Designing a minibinder against a Polynucleobacter acetyltransferase

The target is a GNAT-family acetyltransferase from Polynucleobacter, possibly one domain of the full protein. The site spans helices, strands and loops, and the binder is a 63-residue pair of helices. All structures and binding effects here are computed, not measured, and may be mistaken.

Target sequence: MYKTSNTFPLNTTPVLVLELSITHIEQIRAHLLSLSEEDRLLRFGMFASDLFIENYVSSFDFGHDVFFGVFNNALSLIGFAHLGYSSSQGKSFNDAEFGVSVSESGRGIGIGTALFKRAAMHCRNSNIGILYVHCLSSNQGMMHIARKAGMVVEKSHGEAEAHLRIKPGNQASLIRETLDSHVAVIDYSIKETFQQVLKMALRLYKPRKFI

Starting binder: DAERERRAKEYGELERRLAKHQRNLALAEKSPGGRDAPNARVARAQIEETRRDMREIERLDAQ

Modelled complex:
Amino acid sequence: MYKTSNTFPLNTTPVLVLELSITHIEQIRAHLLSLSEEDRLLRFGMFASDLFIENYVSSFDFGHDVFFGVFNNALSLIGFAHLGYSSSQGKSFNDAEFGVSVSESGRGIGIGTALFKRAAMHCRNSNIGILYVHCLSSNQGMMHIARKAGMVVEKSHGEAEAHLRIKPGNQASLIRETLDSHVAVIDYSIKETFQQVLKMALRLYKPRKFI
Amino acid sequence: DAERERRAKEYGELERRLAKHQRNLALAEKSPGGRDAPNARVARAQIEETRRDMREIERLDAQ
Repeated sequence: MYKTSNTFPLNTTPVLVLELSITHIEQIRAHLLSLSEEDRLLRFGMFASDLFIENYVSSFDFGHDVFFGVFNNALSLIGFAHLGYSSSQGKSFNDAEFGVSVSESGRGIGIGTALFKRAAMHCRNSNIGILYVHCLSSNQGMMHIARKAGMVVEKSHGEAEAHLRIKPGNQASLIRETLDSHVAVIDYSIKETFQQVLKMALRLYKPRKFI
Repeated sequence: DAERERRAKEYGELERRLAKHQRNLALAEKSPGGRDAPNARVARAQIEETRRDMREIERLDAQ
């Protein structure tokens, strides 16, 4: 008995995106500091020293901006997104700006796209009319995300801006965001519990050196 | 009229780009070297380029 291509594939692992809070600040710092010089250039549009990154992380306002993350089983942050407000003066709607970085170990499994889709859903439920991305025009990863999302891309002077008009939220979109949020929280909690159990097991199994 | 609408859209893009570069400059200037930090110099160049483009649109709209 065989299932058709319309059935849910076995062993598929969806990318779960968690909304971050101040409790994740050390994981965010570690992720950003782990980026190569090239990845930092692509993320920030300029060279970003370790101190520049420390300043960026210290500037976070979790009460104003929204942050998303994807974690591996060790609770290392392997994908990170920053959704910031960008007001269009004289406009009838609010705007948002999306920034994303994905660790080398997390590439090739759709993490950047998952982060974008999650941020766009949040925009939809938050009365955001347009979602913007600013990046170097050489940023092929972000250009790929923008094309897949159907964004309108404008290039000028080695830089690019992409935008997506966000349709208004409804009851279904609110329910979906709530469910996605709960699933991600549950997943994180399971990983956290497993890490605590593993840490305790290692303490019991490896006697301390007393020399 | 259509041309003015295109320039208004481009001006909005430039305003968002300017704001991004200004945020980057602020972060860069907190580093050792301050205003002379290498990335602060890059950010200032990006700001000036963006401001030049904005001034050109302002000139065309003033005609």

Each round mutates the incumbent, the best binder so far, and is judged against it.

1. What follows from mutating glutamate 15 to glutamine, arginine 35 to isoleucine and glutamine 46 to lysine, when only Gln46 holds a steady contact, a hydrogen bond to the target's Gly45 backbone? The trio is predicted to boost binding and becomes the incumbent. Lys46 forms a salt bridge with target Glu159, Ile35 meets target Leu51, and Gln15 makes no lasting contact. Their individual shares are unknown.

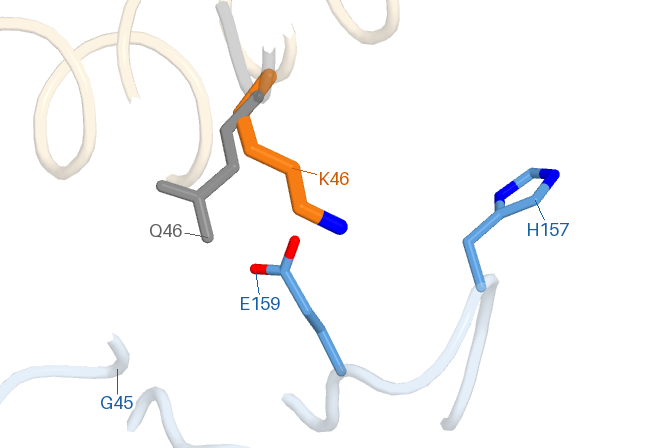
Glutamine 46 to lysine near target Gly45, His157 and Glu159, with the old side chain gray, the new one orange and target residues blue. Only one of the repeated predictions is pictured each time, with dashes for its possible hydrogen bonds; the text follows the consensus of the predictions, so the two can differ.

2. Arg16 engages the target's Tyr132 and Glu161, Lys20 its His134, and Lys46 its Glu159, so what about arginine 16 to asparagine, lysine 20 to glutamine and lysine 46 to valine? This variant is expected to be a much weaker binder. No reliable placement emerges. Stripping positive charge from beside an acidic surface may be responsible, but no single mutation can be blamed.

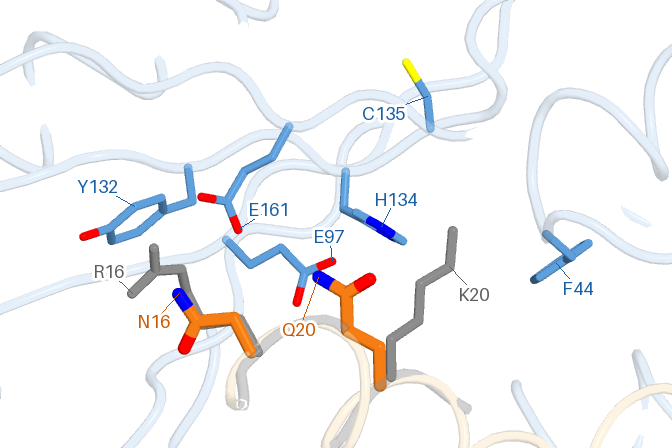
Lysine 20 to glutamine and arginine 16 to asparagine, overlaid on the earlier pose near target Tyr132, His134 and Glu161.

3. How does arginine 16 to aspartate fare alone, replacing a residue that hydrogen-bonds to the target's Tyr132 and pairs with its Glu161? It is predicted to diminish binding sharply. The docking is again uncertain; a short acid probably cannot reach Tyr132 and is repelled by nearby carboxylates.

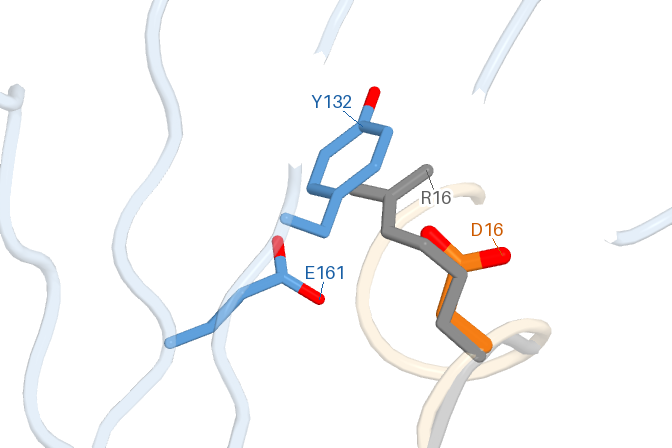
Arginine 16 to aspartate, overlaid on the earlier pose near target Tyr132 and Glu161.

4. Lys20 lies against the target's His134 and hydrogen-bonds to it, so what does lysine 20 to tyrosine do? The mutation is predicted to strengthen binding and is kept. Tyr20 still touches His134 and bonds to the backbone of target Phe44. A broad ring likely fills this spot better than a flexible chain.

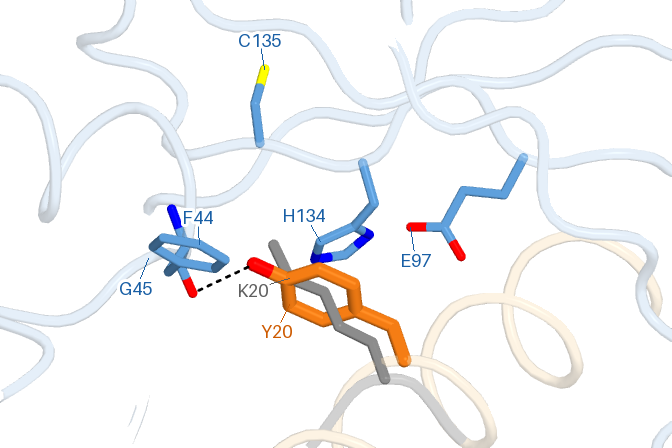
Lysine 20 to tyrosine near target Phe44, Gly45 and His134.

5. What comes of glutamate 13 to histidine, at a position resting against the target's Glu154 and Glu161? The result is expected to be a stronger binder and takes over as incumbent. His13 touches the same residues without the negative charge, which probably relieves repulsion. Nearby, binder Arg17 gains hydrogen bonds to target Ser156, while Arg16 lets go of Glu161.

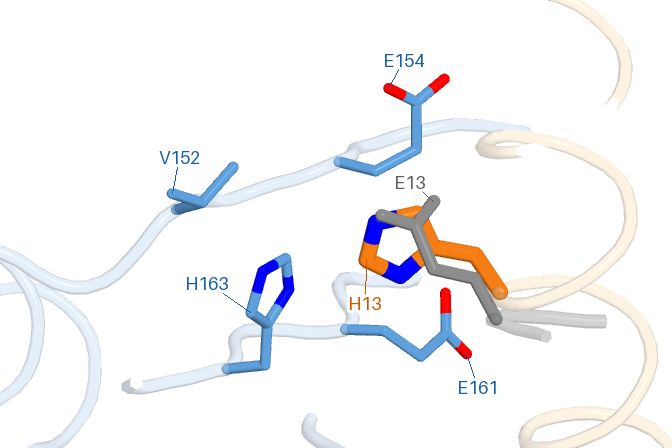
Glutamate 13 to histidine near target Glu154, Glu161 and His163.

6. On the second helix, Asp36 hydrogen-bonds to the target's Ser49; what happens with aspartate 36 to tryptophan? It is predicted to weaken binding greatly. Trp36 finds no stable partner. Its bulk may be awkward here, though the contacts do not explain so large a drop.

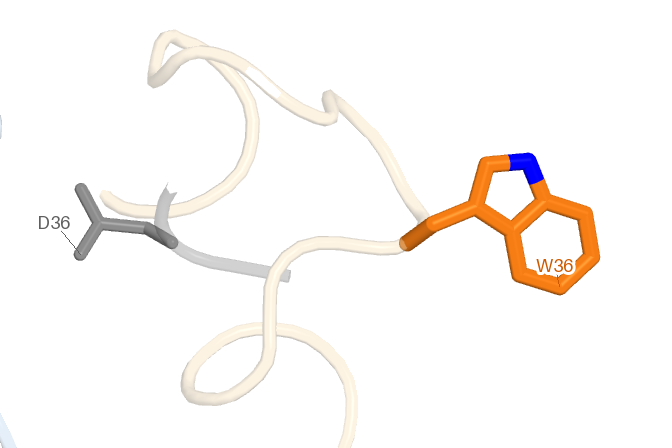
Aspartate 36 to tryptophan, with the old binder overlaid on the new pose and no target residue near enough to draw.

7. What is the effect of lysine 46 to aspartate, where the lysine pairs with the target's Glu159 and bonds to its His157 backbone? The reversal is predicted to diminish binding severely. Asp46 sets acid beside acid at Glu159, and binder Arg17 loses its bonds to target Ser156. Attraction has likely turned into repulsion.

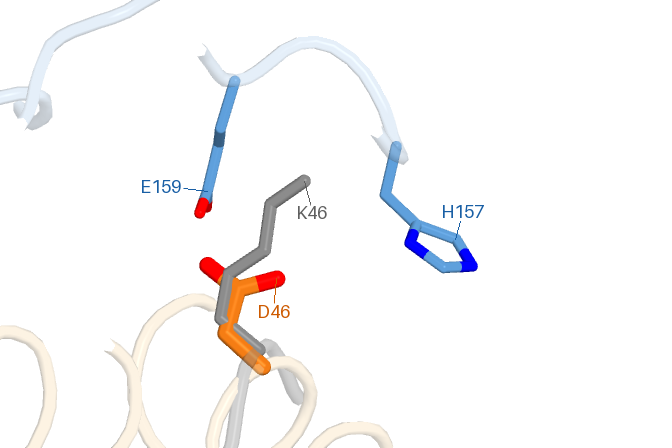
Lysine 46 to aspartate near target His157 and Glu159.

8. Asn39 touches the target's Met46 and bonds to its Phe47 backbone, so how does asparagine 39 to phenylalanine compare? Predicted binding is about unchanged, and the incumbent stays. The ring contacts target Met46, Phe47, Ala48 and Phe52, but binder Asn24 loses its hold on target Phe44 and Met46. The gains and losses may cancel.

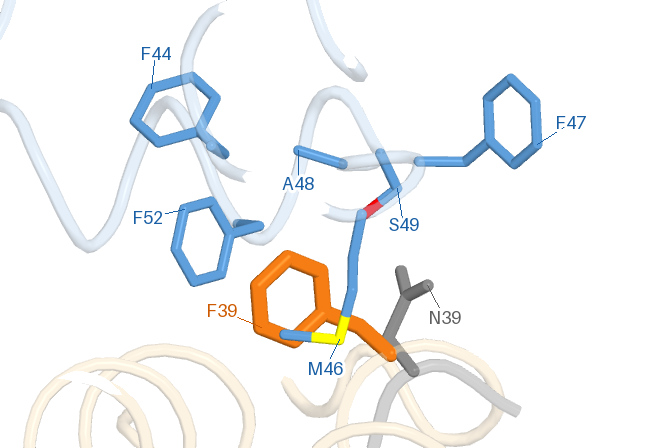
Asparagine 39 to phenylalanine near target Met46, Phe47, Ala48 and Phe52.

9. What about aspartate 36 to leucine, again replacing the partner of the target's Ser49? This is expected to be an equally good binder, and is not adopted. Leu36 has no steady contact, while binder Asn39 takes up bonding to Ser49. The aspartate's bond thus seems dispensable, suggesting that tryptophan's trouble is its size.

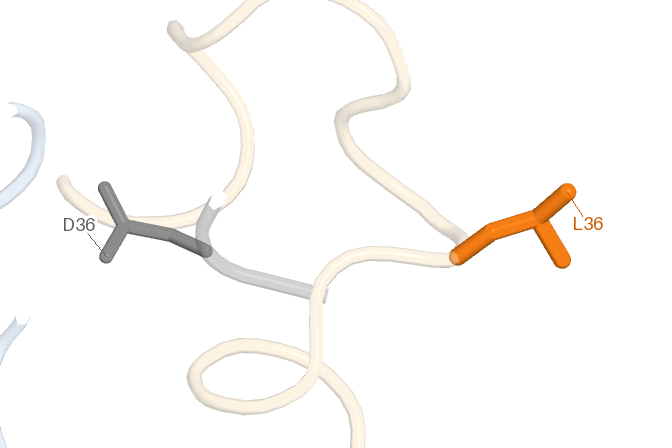
Aspartate 36 to leucine, with the old binder overlaid on the new pose and no target residue near enough to draw.

10. And asparagine 39 to leucine, at the position facing the target's Met46 and Phe47 backbone? This mutation is predicted to boost binding and joins the incumbent. Leu39 nestles against target Met46, Ala48 and Phe52. It probably suits this hydrophobic patch while being compact enough, unlike phenylalanine, to leave neighboring contacts intact.

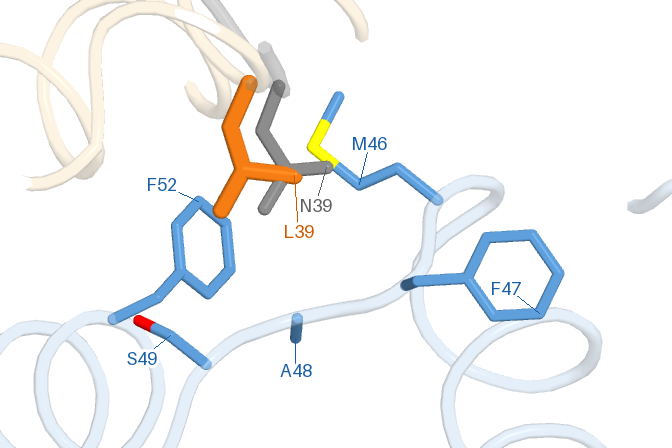
Asparagine 39 to leucine near target Met46, Ala48 and Phe52.

11. Tyr20 now bonds to the target's Phe44 and Gly45 backbone and leans on its His134, so what does tyrosine 20 to tryptophan bring? It is predicted to leave binding much the same, and tyrosine stays. Trp20 lies against those residues and hydrogen-bonds to target Glu97 instead, apparently an even trade.

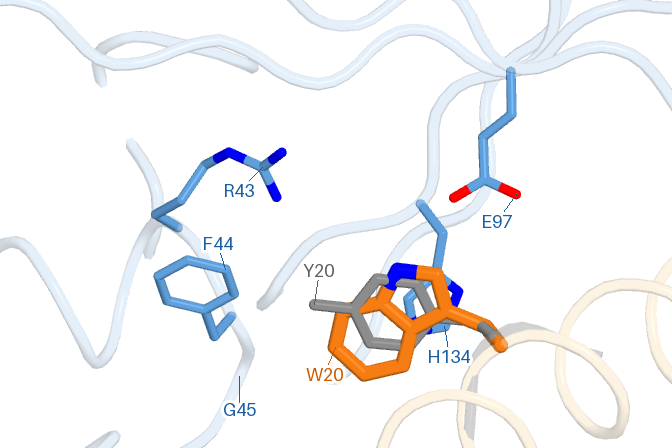
Tyrosine 20 to tryptophan near target Phe44, Gly45, Glu97 and His134.

12. How does histidine 21 to leucine turn out, given that the histidine hydrogen-bonds to the target's Glu159? The variant is expected to be a far weaker binder. It has no dependable docking position. Leucine cannot donate a hydrogen bond, and likely leaves the carboxylate facing a greasy neighbor.

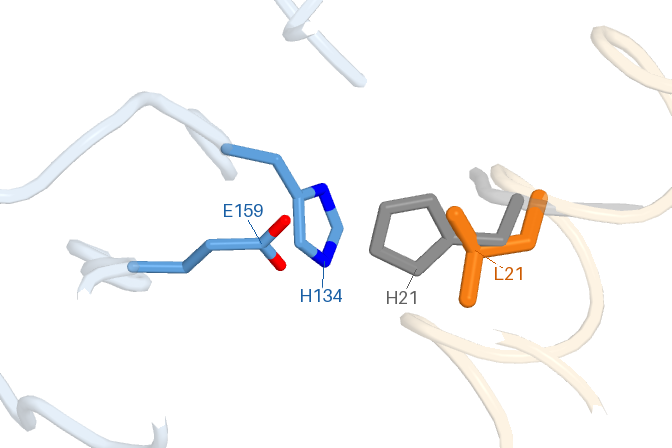
Histidine 21 to leucine near target His134 and Glu159.

13. Does lysine 46 to arginine matter, where the lysine forms a salt bridge with the target's Glu159? Little change in binding is predicted, so lysine remains. Arg46 keeps the bridge and bonds to the backbone of target His157. Positive charge seems to count for more than shape.

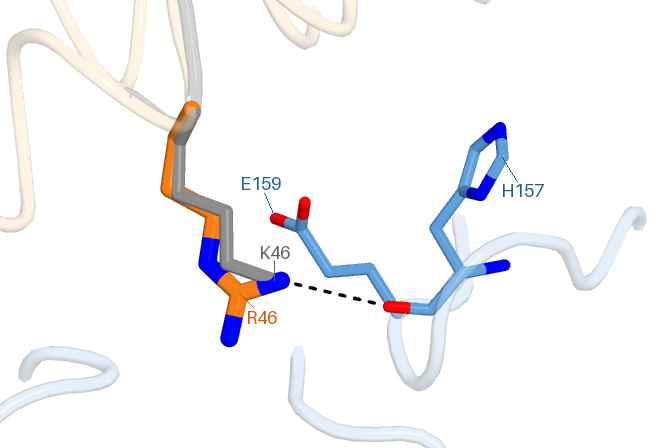
Lysine 46 to arginine near target His157 and Glu159.

14. Glu10 grazes the target's Glu154, Tyr20 bonds to its Phe44 and Gly45 backbone, and Asp53 bonds to its His157; what results from glutamate 10 to arginine, tyrosine 20 to phenylalanine and aspartate 53 to serine? Together they are predicted to leave binding about level, and the incumbent stands. Arg10 and Ser53 only brush target His157, while Phe20 sits against Phe44 and His134. The ring may matter more than tyrosine's hydroxyl, although the other mutations could mask a loss.

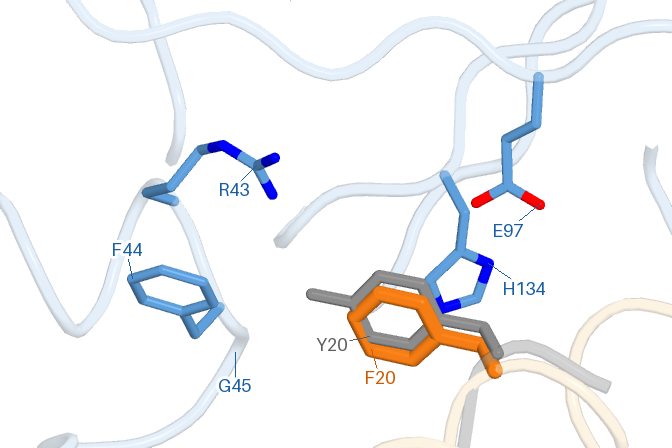
Tyrosine 20 to phenylalanine near target Phe44, Gly45 and His134.

15. What does arginine 23 to alanine do, at a position paired with the target's Glu97? It is predicted to weaken binding markedly. Ala23 makes no sustained contact, and the missing salt bridge is the likely cause.

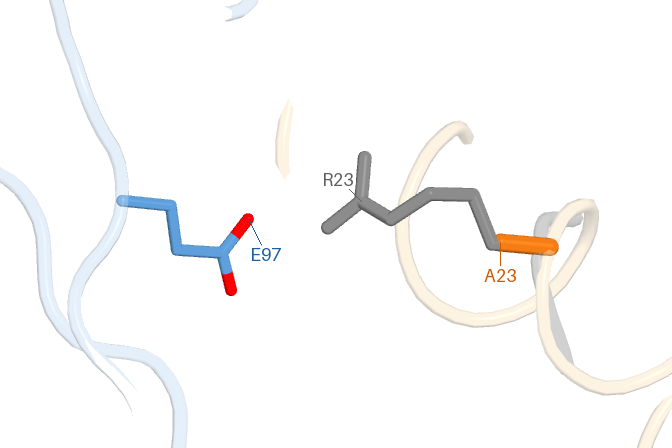
Arginine 23 to alanine near target Glu97.

16. His13 contacts the target's Glu154, Glu161 and His163, His21 its Glu159, and Asn24 its Phe44, Met46 and Phe52, so how do histidine 13 to lysine, histidine 21 to asparagine and asparagine 24 to leucine fare? The combination is predicted to diminish binding greatly. Its placement is too uncertain to read contacts from. Disrupted hydrogen bonds are a plausible cause, but the mutations cannot be separated.

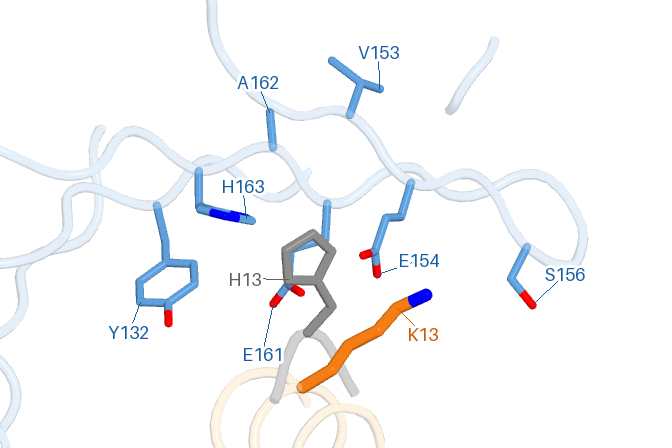
Histidine 13 to lysine near target Glu154, Glu161 and His163.

The best design comes from round 10 and carries His13, Gln15, Tyr20, Ile35, Leu39 and Lys46. It is expected to be a far stronger binder than the starting design, with a confidently modelled interface.

Final binder: DAERERRAKEYGHLQRRLAYHQRNLALAEKSPGGIDAPLARVARAKIEETRRDMREIERLDAQ

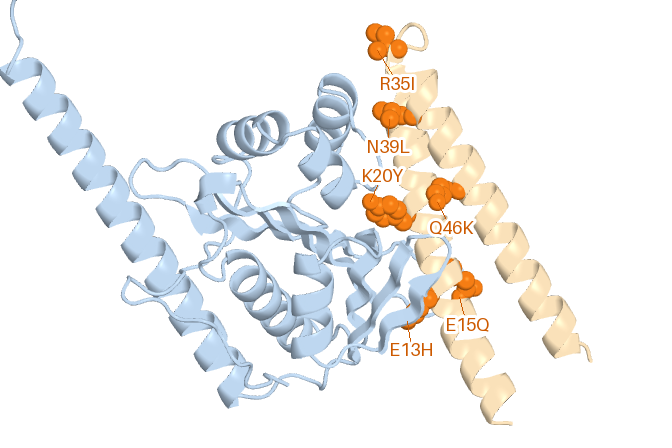
The whole final complex, with the target pale blue, the binder pale orange and side chains that differ from the start as orange spheres.

The predictions favor a binder that meets the target's acids with positive charges and hydrogen-bond donors: Arg16 by target Asp95 and Tyr132, Arg23 by Glu97, and His21 plus lysine or arginine at 46 by Glu159. Binder Arg17, never mutated, also pairs with target Glu159 and Glu161. Position 13 does better with histidine than glutamate.

They also favor an aromatic ring at binder position 20, between target Phe44 and His134, and leucine at 39 against target Met46, Ala48 and Phe52, a patch that binder Asn24 and Leu27 help cover. The choices to avoid are acids at 13, 16 or 46, leucine at 21, alanine at 23 and tryptophan at 36.